Editing a minibinder against an SCP domain-containing protein

The target is an SCP domain-containing protein, or possibly one domain of it: MKDQVFVIERRALLRAGGVLSLAVLAGCTTSNILTPETGTGSDQTAASLGYVNALRKSKGLSPLVADRAASVAAMNQAARMAKVGKMQHLIGWNDSFYNRMKSDGVTLPAAENIAVGQDDAARAYDAWYRSPKHLENMLGNYRGLGVAVVQNAASGNRPYWAMVLSS

The starting binder is: MLLVEVIVDSEKEAKEVVKRIMEEFGLDEEEIRVFKSNGNWIIFFLLDEEEEKEVEKFLNDLGVIYVLMFYEEDGEGMFVKKFGVR

This is the structural model for those sequences.
Amino acid sequence: MKDQVFVIERRALLRAGGVLSLAVLAGCTTSNILTPETGTGSDQTAASLGYVNALRKSKGLSPLVADRAASVAAMNQAARMAKVGKMQHLIGWNDSFYNRMKSDGVTLPAAENIAVGQDDAARAYDAWYRSPKHLENMLGNYRGLGVAVVQNAASGNRPYWAMVLSS
Amino acid sequence: MLLVEVIVDSEKEAKEVVKRIMEEFGLDEEEIRVFKSNGNWIIFFLLDEEEEKEVEKFLNDLGVIYVLMFYEEDGEGMFVKKFGVR
Repeated sequence: MKDQVFVIERRALLRAGGVLSLAVLAGCTTSNILTPETGTGSDQTAASLGYVNALRKSKGLSPLVADRAASVAAMNQAARMAKVGKMQHLIGWNDSFYNRMKSDGVTLPAAENIAVGQDDAARAYDAWYRSPKHLENMLGNYRGLGVAVVQNAASGNRPYWAMVLSS
Repeated sequence: MLLVEVIVDSEKEAKEVVKRIMEEFGLDEEEIRVFKSNGNWIIFFLLDEEEEKEVEKFLNDLGVIYVLMFYEEDGEGMFVKKFGVR
């Protein structure tokens, strides 16, 4: 009973800003998204497999394998983030994680981790390892892995990372 | 904060599912965004992170495809965890 009153107030506050918050979370960004521009990308799947599979082995889990569709999905996500300079899973009003995975041929269920600023795969892995929800994804019941990093001058050449886990 | 994406095949099903979400979580229509994309109907709404288990059970019982995205306003690296049918 007490918790319901608090939740209602939070949802009422989110409702007043919720429409705006959903637009922000969906990445309703400026016209920079509409400007075609390519960054410099690197497939990081092989480097990342060593770290993720050592972790999975330590937990008694099956190793992941490189998955081309997951690597493509990771590259596309990293490129989008680098182009707009935002670390967000959803970029644009009509974005959908489900539709992105289908479009890139990723077998579902799937998961995604993202990061910005890490100079190599080891540091990206460490950031995800130290984050409980990102760690949960790496320990999930998946078979495939794809990891990429992209830099784009449009966002100051910061490295944007994406990891996709696939079934 | 937990952002929930639900995927259904038709506008009729989307309207039915939205109604169930409103009833189950005490949300108003203004708190739920619905749109058609790539041949599917997509439903978005926000919940507190503490509601993760409740919404997973609710969506599993409905038998819909869904995605859970954990949003951290101050943090980097919002992540995606997909739970759905098969």

All structures and binding effects described here are computed predictions, not measurements.

1. The first step applies E31D/V64L/V80E to the starting binder, the initial working design. Loop residue E31 rests against target R15, loop residue V64 has no steady partner, and V80 in strand 5 nestles among target H89, F97 and E112 while its backbone hydrogen-bonds to H89, E112 and N137. With these edits in place, predicted binding is weaker than for the working design, and they are dropped. The binder docks differently: D31 and L64 hold no contact, and E80 only grazes target Q88. A carboxylate probably suits the neighborhood of target E112 poorly, though that edit is not tested alone.

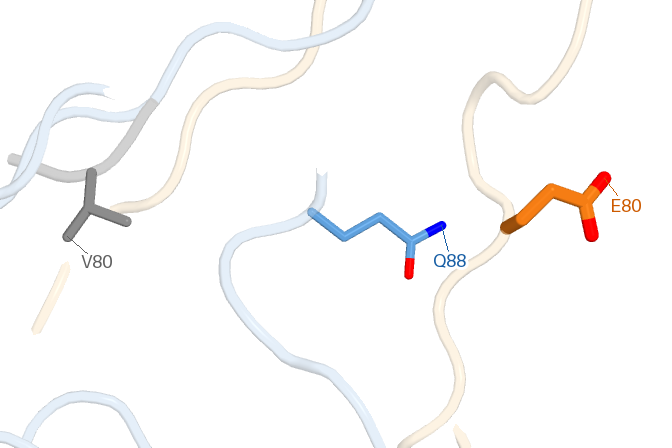
V80E is shown near target Q88, with the old binder laid onto the new pose, the old side chain gray, the new one orange and the target residue blue. The close-ups each come from a single predicted structure, whose polar contacts are dashed; the description keeps to bonds found in a majority of the models.

2. E31R/E51K/M78V alters three loop residues: E31 lies against target R15, E51 forms a salt bridge with target R11, and the M78 backbone hydrogen-bonds to target H89. The combination appears inconsequential for predicted binding and is not kept. In a shifted pose, neither R31 nor K51 has a partner, while V78 keeps the hydrogen bond and also leans on target H89. The contacts with the target arginines may be dispensable, or the new packing may offset their loss.

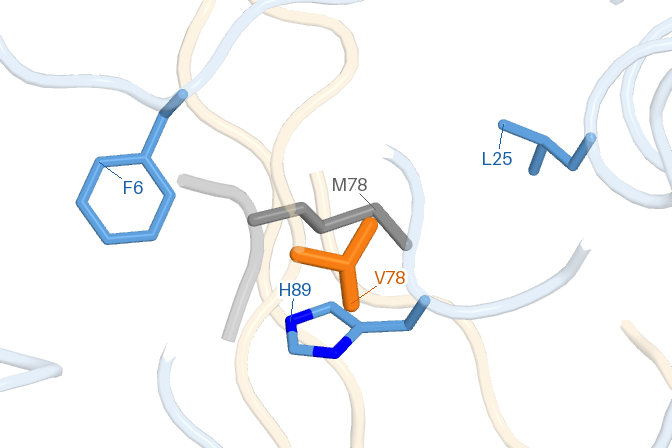
M78V is shown with target F6, L25 and H89.

3. E50D shortens an acidic loop residue that has no lasting contact with the target. The binder is predicted to hold the target about as firmly, and E50 stays. The pose moves, but D50 is equally unengaged, so preserving the charge presumably leaves little to affect binding.

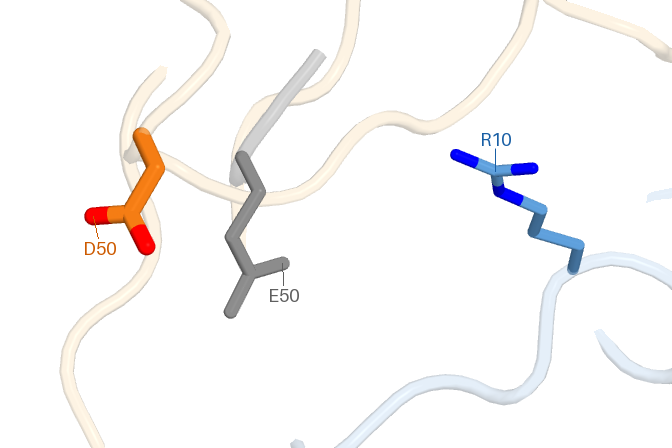
E50D is shown with target R10.

4. E31L puts a hydrophobic side chain at the loop position that meets target R15. With it in place, predicted binding is about the same as for the working design, which is retained. The binder shifts, and L31 merely brushes target F6. As in step 2, the E31 contact seems to contribute little.

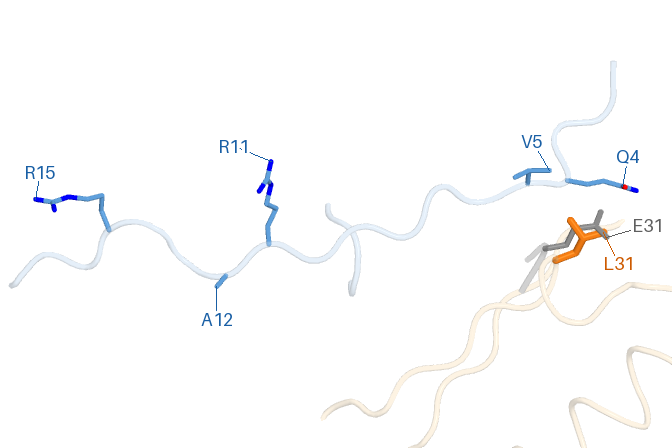
E31L is shown with target Q4, V5, R11, A12 and R15.

5. In F44H/K81A/V85P, the residues replaced are F44 of strand 3, which lies against target L90, K81 of strand 5, which forms a salt bridge with target E136, and the unengaged loop residue V85. The edits appear beneficial to predicted binding, and all three enter the working design. A81 now meets target F97, H44 lightly touches target L90 and D95, and P85 stays free. As the binder resettles, its L3 reaches target L90, its E5 hydrogen-bonds to the backbone of target Y98, and its S37 backbone bonds to target N99. It gives up hydrogen bonds from R33 to target W93 and from V80 to target N137, along with the contact between F79 and target H134. Smaller side chains may let the strands seat better, but no single edit can take the credit.

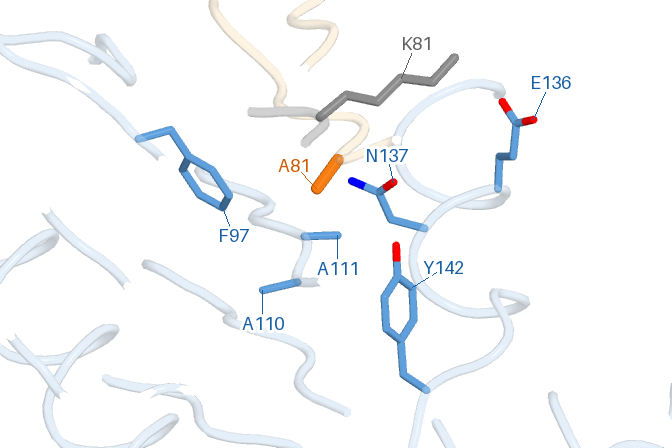
K81A is shown with target F97, A110, A111, E136, N137 and Y142.

6. E73A removes a charge from a loop residue with no steady target partner. The binder is expected to hold the target about as firmly as the new working design, and the edit is set aside. A73 is also free, although a shift in pose adds hydrogen bonds from binder N40 to target N99 and from the V80 backbone to target H89. Such bonds may yield little because they replace bonds to water.

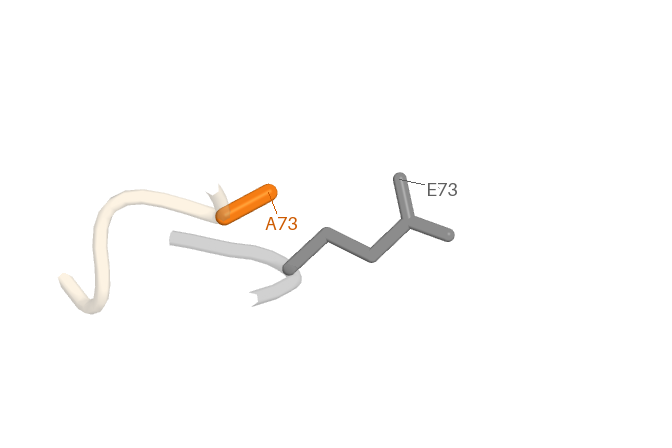
E73A is shown with no target residue close enough to draw.

7. E5Y/G75Q/F79M changes strand 1 and a loop. E5 lies against target S96 and hydrogen-bonds to it and to the backbone of F97 and Y98. In the loop, G75 skims target M87, and F79 meets target H89 through packing and a backbone hydrogen bond. With these edits in place, predicted binding is far weaker, and they are discarded. Y5 rests on target L90, Q75 hydrogen-bonds to target S131, and M79 just reaches target N137. The displaced binder also loses the L3 contact with target L90 and hydrogen bonds to target N94 and N99. A carboxylate accepts hydrogen bonds from backbone amides in a way tyrosine cannot match, so losing E5 is a plausible, though unisolated, cause.

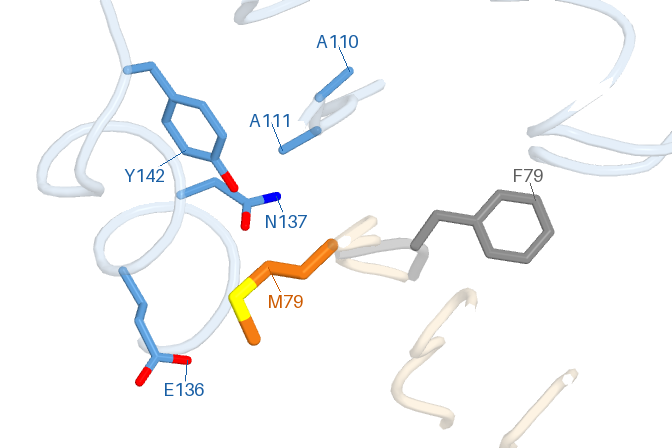
F79M is shown with target A110, A111, E136, N137 and Y142, the old binder laid onto the new pose.

8. H44V replaces the strand 3 histidine that lightly touches target L90 and D95. The edit appears detrimental to predicted binding, so H44 remains. V44 makes no steady contact, and the pose shifts. Although valine generally favors strands, the reach or polarity of histidine seems to matter more than its faint contacts suggest.

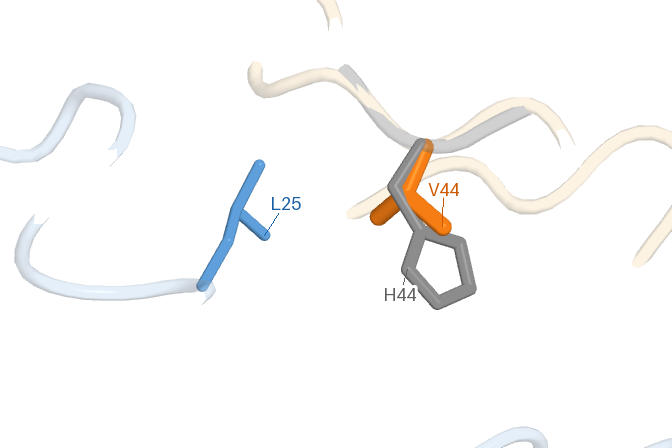
H44V is shown with target L25, the old binder laid onto the new pose.

9. E76L/F79Y/A81I edits loop residues E76, which grazes target M87, and F79, which engages target H89, together with strand residue A81 beside target F97. The modelled binder holds the target about as firmly, and the working design stands. In an adjusted pose, L76 lies against target A115 and H134. Y79 fits among target H89, F97 and E112, with hydrogen bonds to H89, L90, E112 and N137. I81 contacts target F97, P109 and A110 and pairs with the A110 backbone. The contacts do not explain why this richer interface brings no gain.

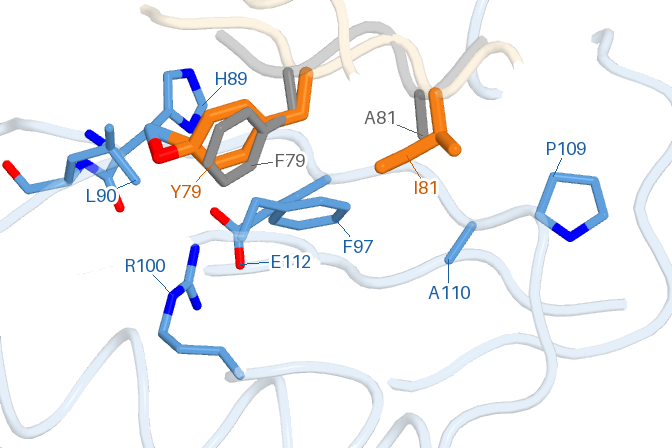
F79Y/A81I is shown with target H89, L90, F97, R100, P109, A110 and E112.

10. E31Y places an aromatic ring at a loop position that by now has no steady target contact. With it in place, computed binding is about the same, and the edit is not adopted. Y31 finds no partner either, consistent with a tolerant, peripheral site.

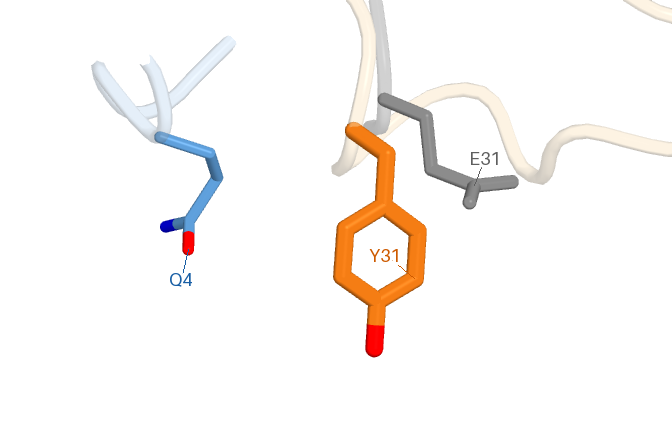
E31Y is shown with target Q4.

11. F79P replaces the loop phenylalanine that leans on target H89 and hydrogen-bonds to it through the backbone. The edit appears beneficial to predicted binding and joins the working design. P79 still rests against target H89, but the hydrogen bond is gone. Since no contact is gained, the benefit may come from proline restricting the loop to a shape suited to binding.

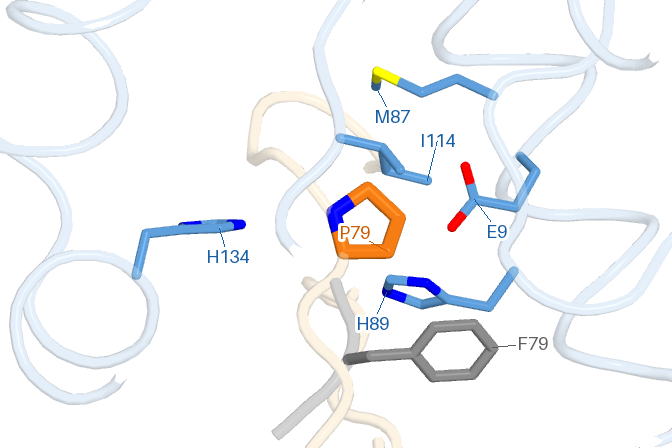
F79P is shown with target E9, M87, H89, I114 and H134, the old binder laid onto the new pose.

12. V67N/K82R/R86K changes V67 in strand 4, which sits against target F97, and two unengaged residues, K82 in strand 5 and the terminal R86. The binder is predicted to hold the target far less firmly, and the edits are dropped. N67 still meets target F97, and K86 remains free. R82 forms a salt bridge with target E136 but approaches the positive K133. The shifted pose also brings binder E52 near the negative target E136 and binder R33 onto target V5 and F6. Both the like-charge encounters and a polar amide against a hydrophobic ring could contribute.

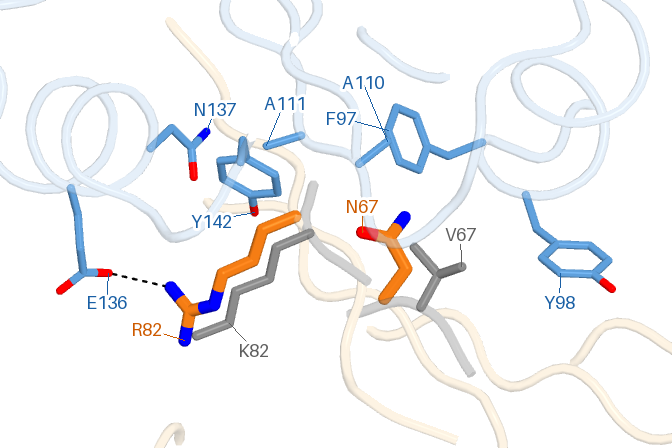
V67N/K82R is shown with target F97, Y98, A110, A111, E136, N137 and Y142.

13. L46F/E76Y/A81P alters L46 in strand 3 and E76 in a loop, both currently without partners, and A81, which touches target F97. With these edits in place, predicted binding is far weaker, and none is kept. The pose moves, leaving F46 free, Y76 brushing target M87, and P81 among target H89, F97, A111 and E112. These contacts do not account for the loss. Proline lacks an amide hydrogen and may distort strand 5, though the larger aromatics could also be responsible.

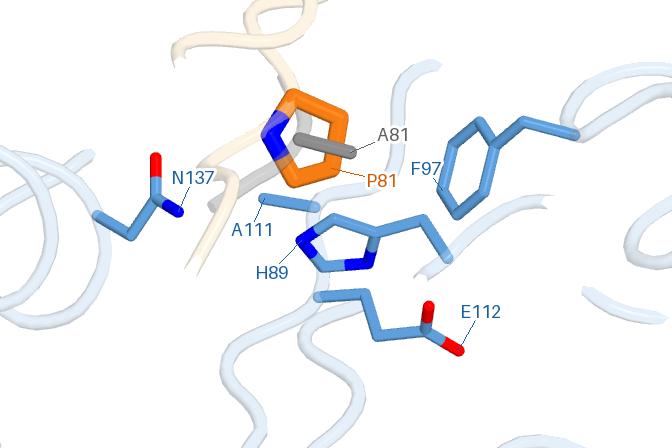
A81P is shown with target H89, F97, A111, E112 and N137.

14. G77M adds a long side chain at a loop position with no steady contact. It appears inconsequential for predicted binding, and G77 stays. M77 settles against target M87 and A115, and as the pose shifts, binder F83 gains target A110 while binder I42 leaves target S96. The gains and the loss may roughly cancel.

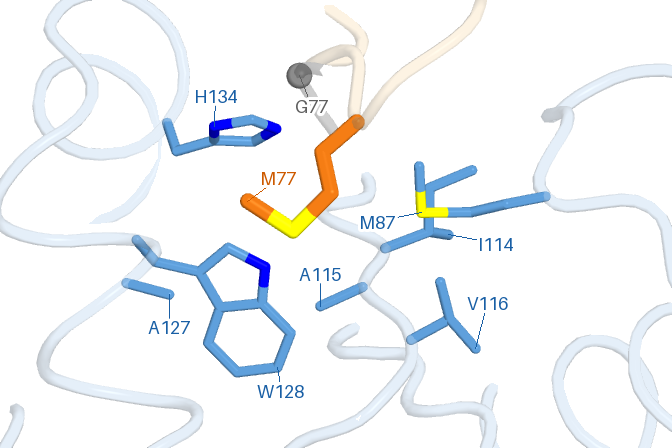
G77M is shown with target residues including M87, A115 and H134, the old binder laid onto the new pose.

15. R33E/A81P/K82I reverses the charge of R33 in strand 2, which lies along target W93 and hydrogen-bonds to N94. In strand 5 it replaces A81, beside target F97, and the free K82. The binder is expected to hold the target much less firmly, and the working design is unchanged. In the altered pose, E33 only skims target N94, P81 scarcely reaches target E112 and N137, and I82 has no partner. Proline in the strand is again a suspect, as is the loss of arginine's long side chain against the tryptophan.

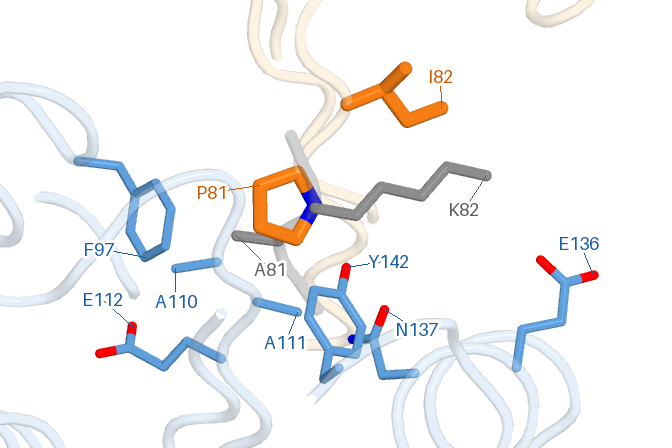
A81P/K82I is shown with target F97, A110, A111, E112, E136, N137 and Y142.

16. E30L/V80I/A81P changes the unengaged loop residue E30 and two strand 5 neighbors: V80, which grazes target N137, and A81, which meets target F97. With these edits in place, predicted binding is far weaker, and they are discarded. The binder cannot be placed reliably, so no new contacts can be assigned. A81P has now accompanied large losses in three different combinations, which implicates it without isolating it.

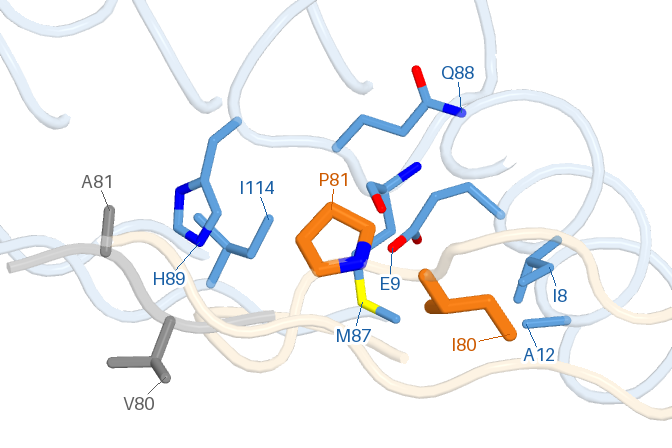
V80I/A81P is shown with target residues including M87, Q88 and H89, the variant laid onto the earlier design's pose.

17. E52K reverses the charge of the helix 2 residue that forms a salt bridge with target K133. The edit appears strongly detrimental to predicted binding, and E52 is retained. K52 has no steady contact, and although binder E49 pairs with target K133 in the shifted pose, this evidently does not compensate. The likely reason is that a well-placed attraction has been exchanged for a charge that target K133 repels.

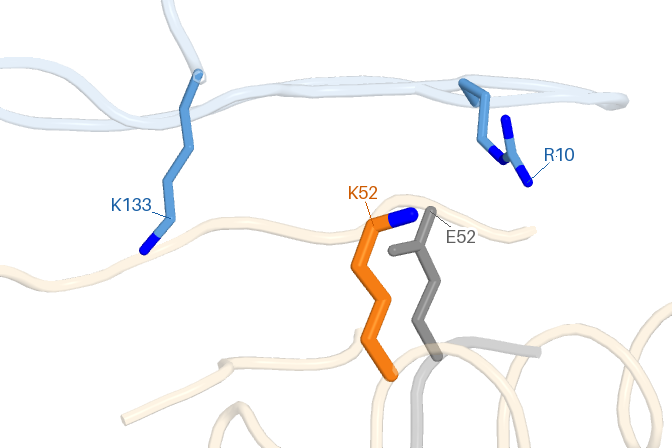
E52K is shown with target R10 and K133.

The best design overall carries F44H/F79P/K81A/V85P, from steps 5 and 11. It is predicted to bind far better than the starting binder, and its interface is modelled with confidence.

Its sequence is: MLLVEVIVDSEKEAKEVVKRIMEEFGLDEEEIRVFKSNGNWIIHFLLDEEEEKEVEKFLNDLGVIYVLMFYEEDGEGMPVAKFGPR

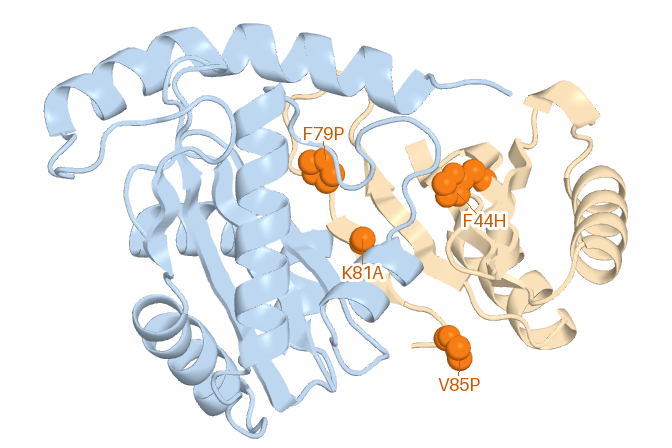
The whole final complex is shown with the target pale blue, the binder pale orange and the side chains that differ from the start as orange spheres.

The predictions favor a binder whose strands and adjoining loops cover the target's hydrophobic residues with nonpolar side chains. Binder V67 and A81 meet target F97, binder I7, I65 and F83 meet target Y98, and binder L3 and M69 meet target L90, with F83 also reaching target L108 and P109. Beside this patch, the target takes polar partners: binder E5 for target S96 and the backbone of F97 and Y98, binder R33 for target W93 and N94, and binder S37 for target N99. These assignments rest on modelled contacts and, in some cases, combined edits.

Single edits give firmer support to three preferences: glutamate over lysine at binder position 52, facing target K133; proline over phenylalanine at loop position 79, against target H89; and histidine over valine at position 44. Binder positions 31, 50 and 73 tolerate the single edits tried, and extra packing from positions 76 and 77 brings no evident gain. The predictions disfavor charge reversal at position 52, as well as combinations that put proline at 81, glutamate at 80 or asparagine at 67, or that remove the binder's E5 or R33.